Redesigning a nanobody against a Guyparkeria DUF4174 protein

The target is a DUF4174 domain-containing protein from Guyparkeria.

Target sequence: MTRTSRTVPLLAALATALSVVAPSAWAGDYWEELAWQVRPLVLVDGDGSADDWAERLLAARCAMAERRIHWLTIGADGRVWRRFGGTDEAQVERTRLDESAAGDVRDQVGWSAGDKTALVLFGLDGQEKYRGRPDSLETIWSLIDRMPMRRAEMAREPDDCAD

Starting nanobody, numbered sequentially along its chain: QVQLVESGGGLVQPGGSLRLSCAASGFTFSKYVFSWVRQAPGEGFEWVSSINPEGKTRDGDSAKGRFTTSRDDAKNTLYLQMSNLQPEDTGVYYCATDGASPQQGGEPSWGQGTQVTVSS

Backbone model:
Amino acid sequence: MTRTSRTVPLLAALATALSVVAPSAWAGDYWEELAWQVRPLVLVDGDGSADDWAERLLAARCAMAERRIHWLTIGADGRVWRRFGGTDEAQVERTRLDESAAGDVRDQVGWSAGDKTALVLFGLDGQEKYRGRPDSLETIWSLIDRMPMRRAEMAREPDDCAD
Amino acid sequence: QVQLVESGGGLVQPGGSLRLSCAASGFTFSKYVFSWVRQAPGEGFEWVSSINPEGKTRDGDSAKGRFTTSRDDAKNTLYLQMSNLQPEDTGVYYCATDGASPQQGGEPSWGQGTQVTVSS
Repeated sequence: MTRTSRTVPLLAALATALSVVAPSAWAGDYWEELAWQVRPLVLVDGDGSADDWAERLLAARCAMAERRIHWLTIGADGRVWRRFGGTDEAQVERTRLDESAAGDVRDQVGWSAGDKTALVLFGLDGQEKYRGRPDSLETIWSLIDRMPMRRAEMAREPDDCAD
Repeated sequence: QVQLVESGGGLVQPGGSLRLSCAASGFTFSKYVFSWVRQAPGEGFEWVSSINPEGKTRDGDSAKGRFTTSRDDAKNTLYLQMSNLQPEDTGVYYCATDGASPQQGGEPSWGQGTQVTVSS
């Protein structure tokens, strides 16, 4: 326990709160289990506009599987849903995480009630790689495809989502 | 501008040992996860190992039990200690990072590589 709680006023919870001091390590059991297995992609549903992104992700199942995407959705009420596991044989799903796991996810993302709709990408290494509203999912795919770990994957198992 | 420079490669006999270094500059080294990746002649890239800011490591199948990855944040240097080297370990070894978000320091990066040759 440090002096951080005594020096951080409640008003500092504005939208400028970056996770600068957020753990760079995997926090909690949920994230530790994902380390080096999948790339978490968290869809934050702030105002119902997440349906458009959810539809785009559903249409991109092959691209997600090829990149080992672990799709999670944080609803406006803070409930967290697993939508795609990202491993071999993963299927589209809608599985509610228990509160311990959901809390781990919210903490890693730095989620607050009222957050705007956004996509947040974490790498195999647990570090945040992207946060925002990209013009298309190609922004996410292109970022992943430039990563050394993704390039190693493609050399071993070529992308076959063509056609 | 992030730069990664590997060194310490060379020729070694089977069963031998070698220590690779990776000097990093142009970013806050202590915040990044780094990885070692190798490429055998005529082959694709293979993940060797990774180490996070807290020093926790993960190893690929070929490295388990033989290679140890470490970091010295004060020197901005990543290390790969390799032991019991075999001819199939021959290749170019790269240090790399998958990057971080723009707010935390940016782009994926690769070094130029250092050659490791295991041959009698």

Every structure and binding outcome here is a computed prediction, with no measurement behind it.

Would you expect V33Q, P53A, E54D and D98S together to loosen this binder's hold on the target? Result: yes, the predicted hold is far looser, and no reliable complex emerges. In the starting design, binder V33 in CDR1 rests against target D125 and Q127. Binder D98 in CDR3 touches target M147 and M149 and makes backbone hydrogen bonds with K129 and M149. The two CDR2 positions contribute little contact, so 33 and 98 are the likelier culprits, though we cannot separate them. We keep the starting design.

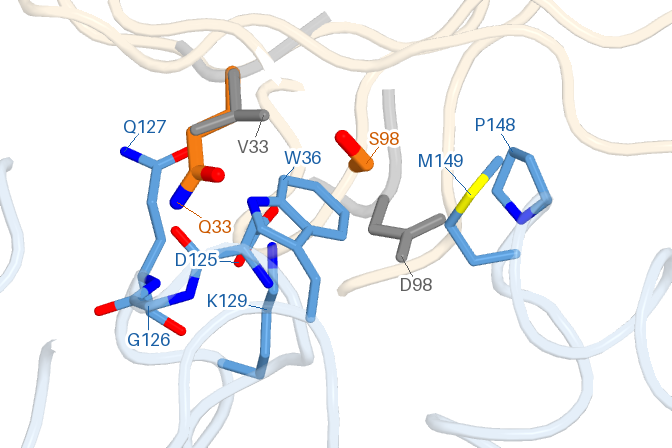
Binder replacements D98S and V33Q, overlaid on the earlier pose near target D125, Q127, K129 and M149, with old side chains gray, new ones orange and target residues blue. Throughout, dashed lines are the polar contacts of just the one model drawn; the text follows the consensus of the predictions, so the two can differ.

Do D98S and G99R cost us anything in binding to the target? Result: yes, a great deal of predicted binding is lost, and the binder finds no dependable position. Binder D98 and G99 both use their backbones to hydrogen-bond with target K129. Arginine restricts a loop that may need glycine's flexibility and brings positive charge toward that lysine, while serine removes a negative charge. Either could contribute.

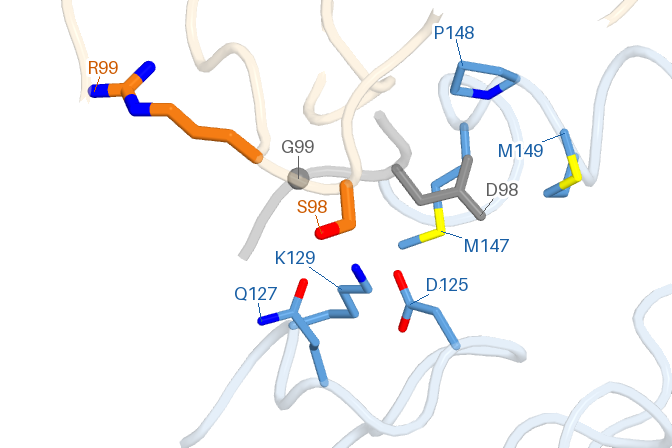
Binder D98S and G99R, overlaid on the earlier pose near target D125, K129 and M149.

Do R58L, D98F, S101K and Q103K make the binder–target association less stable? Result: yes, it is predicted to be far less stable, with no trustworthy arrangement to inspect. Binder R58 only grazes the target and Q103 has no lasting contact, but S101 lies along target E128 and K129, pairing backbones with E128. A bulky ring at binder 98 and two new lysines could disturb this stretch of CDR3, though no single replacement can be blamed.

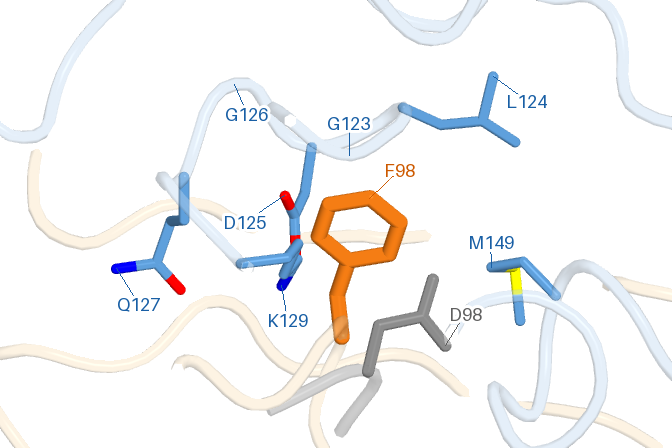
Binder D98F, overlaid on the earlier pose near target D125, K129 and M149.

Do V33A and P108N hurt the binder's binding? Result: no, they help predicted binding. The smaller binder A33 touches target W36 and D125, giving up valine's contacts with Q127. In CDR3, N108 keeps proline's contacts with target M147 and P148 but leaves R146, and binder S101 stops resting against target E128. These exchanges do not obviously explain the gain; perhaps a smaller side chain and a freer backbone let the loops settle. Both replacements go into the best design so far.

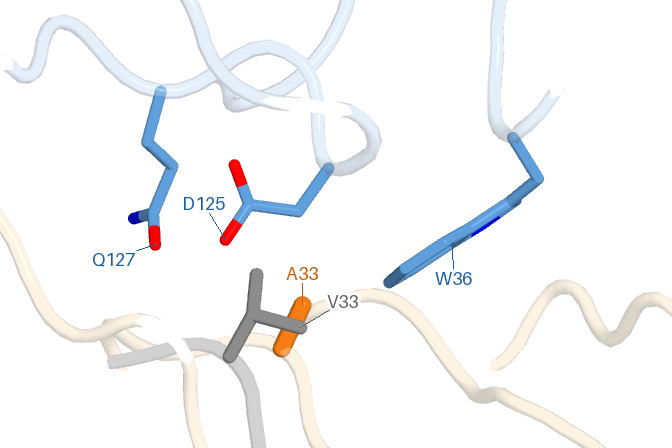
Binder V33A beside target W36, D125 and Q127.

Would you expect F34M to loosen the hold? Result: yes, the modelled hold loosens greatly. Neither residue at this CDR1 position makes steady contact with the target. Yet binder S101 loses its backbone bond to target E128 and its contact with K129, while binder V37 gains a contact with target M149. Position 34 usually points into a nanobody's core, so the ring may support the binding loops from behind. F34 stays.

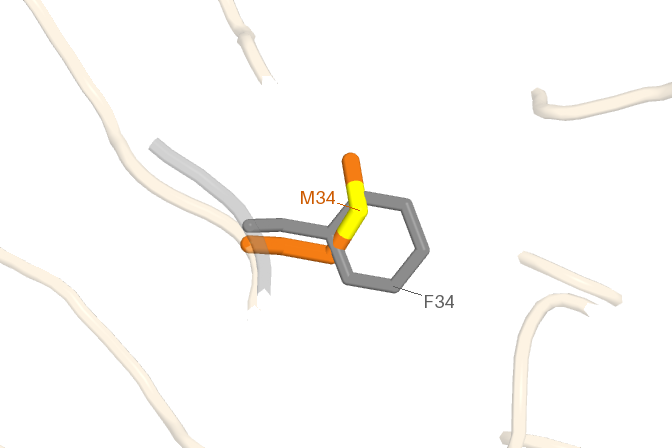
Binder F34M, with no target residue close enough to be drawn.

Do S35N, R58P, A96K and N108D cost us any binding? Result: yes, the predicted loss is large. Binder R58 in CDR2 now hydrogen-bonds to the backbone of target E32 and A35, which proline cannot do, although it still touches W36. Binder K96 retains contact with target P148, D108 only brushes R146 and P148, and N35 remains marginal. Binder F45 also loses target A152, and D98 loses M149. New charges beside the target's largely nonpolar 147–149 stretch may be part of the trouble.

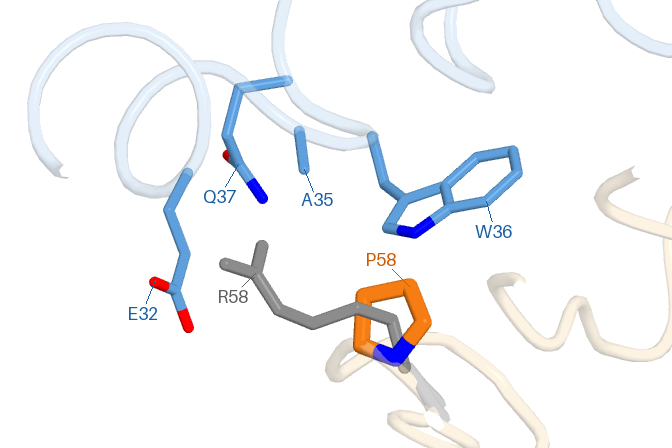
Binder R58P beside target E32, A35 and W36.

Do Y32F, I51F, N52S and T97Q make the association less stable? Result: yes, far less stable in the prediction, which no longer places the binder with any certainty. Of the original residues, only N52 in CDR2 has substantial contact, against target W26. Serine may be too short to keep it, or the larger residues at binder 51 and 97 may distort their loops. The contacts cannot decide between these explanations.

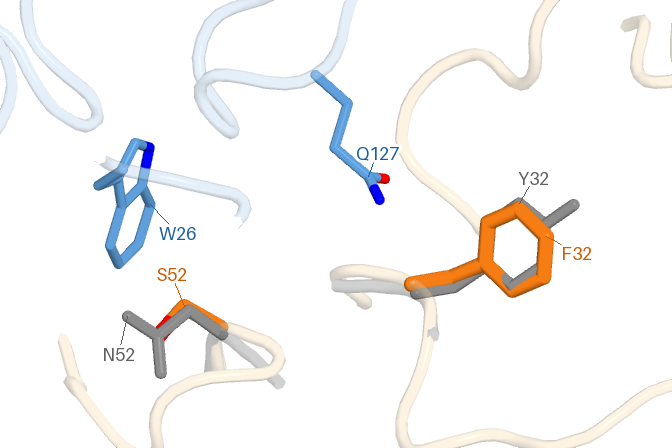
Binder N52S and Y32F, overlaid on the earlier pose near target W26 and Q127.

Does D98H hurt binding? Result: yes, predicted binding suffers badly, and no convincing complex forms. Here position 98 changes alone. The binder's aspartate sits against target M147 and M149, with hydrogen bonds linking it to K129 and the M149 backbone. Histidine is larger and lacks the negative charge. Together with the serine and phenylalanine variants, this suggests that the site needs a compact, acidic hydrogen-bond acceptor.

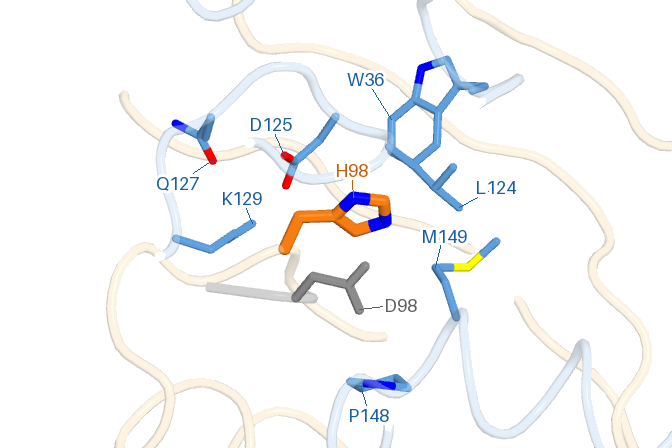
Binder D98H, overlaid on the earlier pose near target D125, K129 and M149.

Would you expect P53V, R58L, A96L and E107P to loosen the hold? Result: no, the predicted hold tightens, and the binder shifts on the target. Binder L58 trades arginine's hydrogen bonds and W36 contact for contacts with target W26 and E32. L96, at the base of CDR3, meets target W36, where alanine touched P148. Binder S35 and V37 also gather around W36, with S35 forming a hydrogen bond. Meanwhile binder A33 leaves target W36 and D125, K31 loses its bond to target Q127, and V53 and P107 have no lasting contact.

Leucines suit the broad nonpolar faces of tryptophans, so better burial of those rings is a plausible reason, though the credit belongs to the group. R58L also appeared in the unfavorable third step, which shows how little a group reveals about one member. All four replacements join the best design so far.

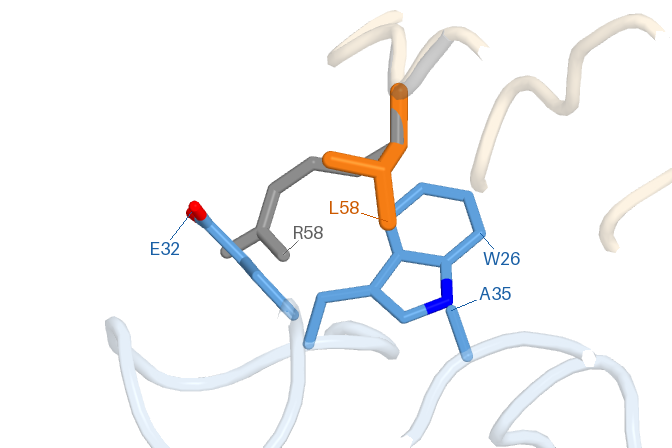
Binder R58L near target W26, E32 and A35, with the old binder overlaid on the new pose.

Does S101E cost us any binding? Result: yes, some predicted binding is lost. In the shifted complex, binder S101 lies against target K129 and hydrogen-bonds to its backbone. Glutamate might seem a natural partner for lysine, but it hardly reaches it. Binder S35, D98 and G99 lose hydrogen bonds to target W36, D125 and K129 respectively, despite new contacts with W26, L143 and M149. A long acidic side chain near target E128 probably fits less well than serine, which we keep.

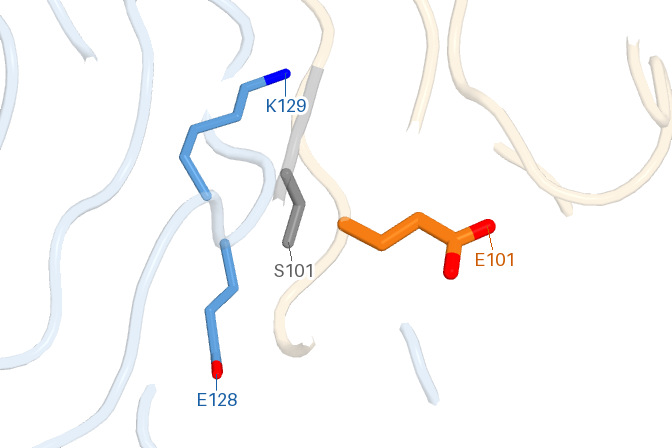
Binder S101E beside target E128 and K129.

Does E54G make the association less stable? Result: yes, its computed stability falls sharply. Binder E54 in CDR2 only skims target S24, and glycine makes no steady contact. Farther away, binder A33 loses its backbone bond to target Q127, and D98 loses its bond to D125 and its contact with M149, which binder L96 now touches. The local contacts do not explain so large an effect; added loop flexibility is one possibility.

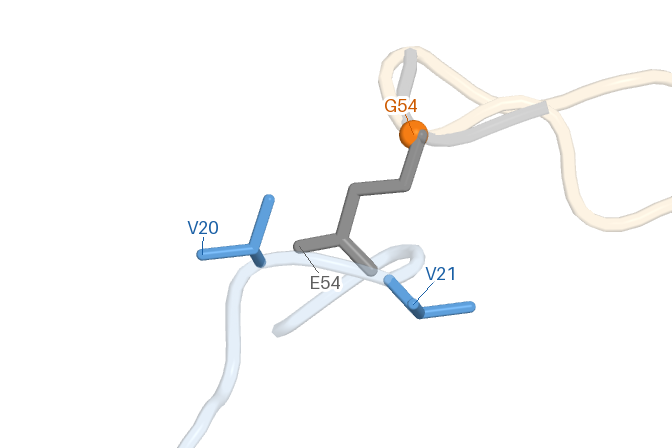
Binder E54G near target V20 and V21, with the old binder overlaid on the new pose.

Do S50Q, N52A, E54S and Q103I hurt binding? Result: yes, they are predicted to hurt it greatly. Binder Q50 keeps serine's contact with target W26 and hydrogen bond to W36, and even adds a bond to the D125 backbone. However, A52 loses asparagine's contact with W26, positions 54 and 103 lose their faint contacts, and binder A33 loses its bond to target Q127. Binder N108 gains contact with target P148, but new contacts evidently need not add up to a better design.

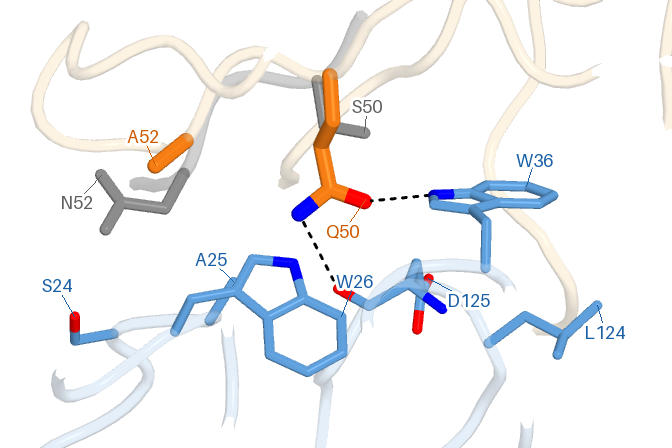
Binder S50Q and N52A near target W26, W36 and D125.

Would you expect A100F and S101E to loosen the hold? Result: yes, the predicted hold is much looser. Binder A100 lightly touches target K129 and L143, while S101 bonds to the K129 backbone; neither replacement keeps a steady contact. Binder D98 loses its backbone bonds to target D125 and K129 and its contact with M149, and its charge now sits close to the like charge of D125. The larger side chains seem to displace CDR3.

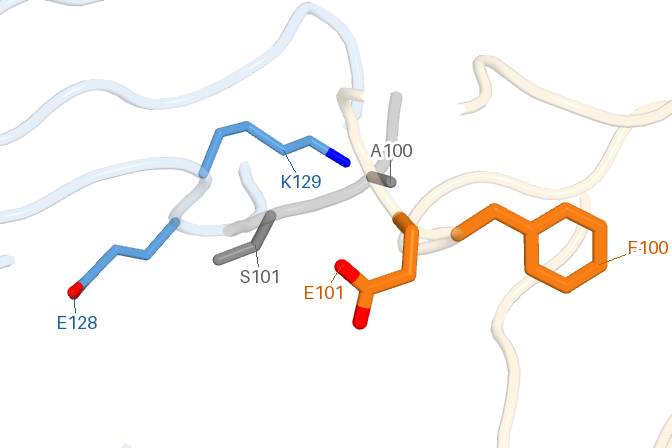
Binder A100F and S101E near target E128 and K129.

Do S101E and Q104V cost us any binding? Result: yes, the computed cost is large. Binder E101 leaves target K129 and only grazes L143, while position 104 has no steady contact before or after. Binder S35 again loses its bond to target W36, and D98 loses its bond to D125 and contact with M149. New contacts from binder K31, E54 and L96 do not compensate. The loss exceeds that of S101E alone, so Q104 may help shape the loop.

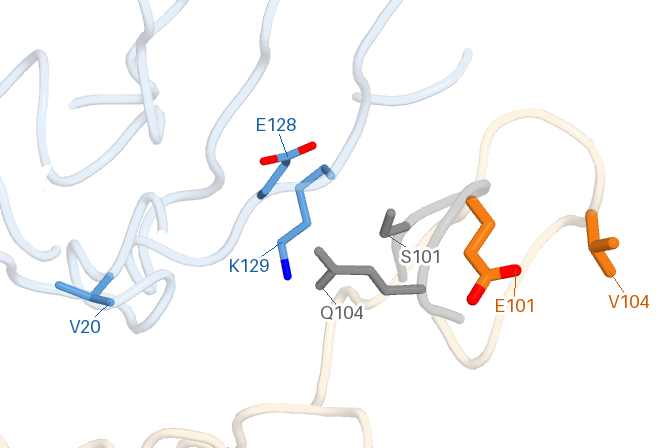
Binder S101E and Q104V near target V20, E128 and K129.

Does S109D make the association less stable? Result: no, it is predicted to become more stable. Binder S109, near the end of CDR3, only brushes target P148 and R151. Aspartate forms a salt bridge with R151, and elsewhere binder N52 gains a hydrogen bond to the backbone of target A25. With just one replacement, the gain belongs to D109, most plausibly through that charge pairing. It enters the best design so far.

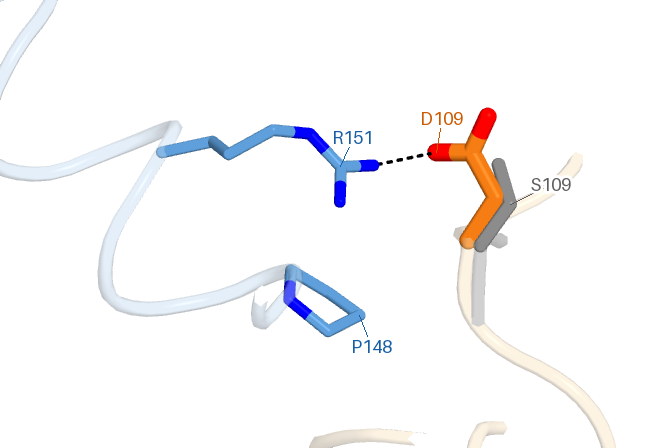
Binder S109D beside target P148 and R151.

Do A33P and S50G hurt binding? Result: yes, predicted binding is much weaker. Binder P33 touches target D125 and Q127, but loses alanine's backbone bond to Q127, as befits a residue with no backbone NH. G50 gives up serine's contact with target W26 and hydrogen bond to W36, and binder S35 loses its W36 bond too. Binder D98 gains contact with target M147, but the lost hydrogen bonds probably matter more. Neither replacement is kept.

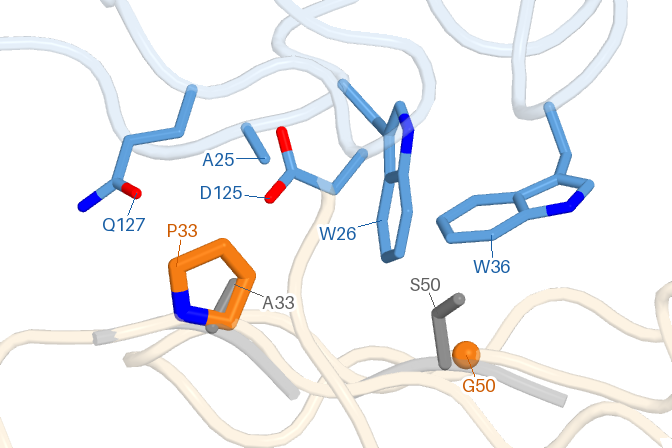
Binder A33P and S50G near target W26, W36, D125 and Q127.

The best design overall carries V33A, P53V, R58L, A96L, E107P, P108N and S109D. It is predicted to bind far better than the start, with a confidently modelled interface.

Final sequence: QVQLVESGGGLVQPGGSLRLSCAASGFTFSKYAFSWVRQAPGEGFEWVSSINVEGKTLDGDSAKGRFTTSRDDAKNTLYLQMSNLQPEDTGVYYCLTDGASPQQGGPNDWGQGTQVTVSS

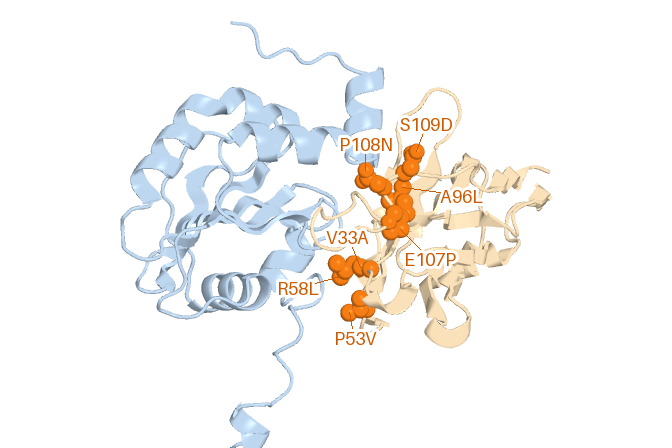
The whole final complex, with the target pale blue, the binder pale orange and side chains that differ from the start shown as orange spheres.

So what does this target want? The predictions favor surrounding its two tryptophans with nonpolar side chains and small hydrogen-bonding ones. Binder V37, W47 and L96 meet target W36, with S35 and S50 supplying hydrogen bonds, while binder S50, N52, K56 and L58 meet target W26. Binder F45 and W110 cover the target's nonpolar patch at P148, M149 and A152.

They also favor well-placed charges: binder K56 opposite target E32, D109 opposite R151, and D98 opposite R39. D98 ties into target D125, K129 and M149 as well, and no variant replacing it yields a reliable complex. Small residues suit binder 33, 99 and 101, which lie along target Q127 and K129, while N108 offers hydrogen bonds to target R146 and R151.

The predictions argue against replacing binder D98, putting glutamate at 101 or, less certainly, crowding positions 99 and 100 and removing the hydrogen bonds at 33 and 50. They also favor keeping binder F34 and E54, whose single replacements are costly even though these residues make little or no contact with the target.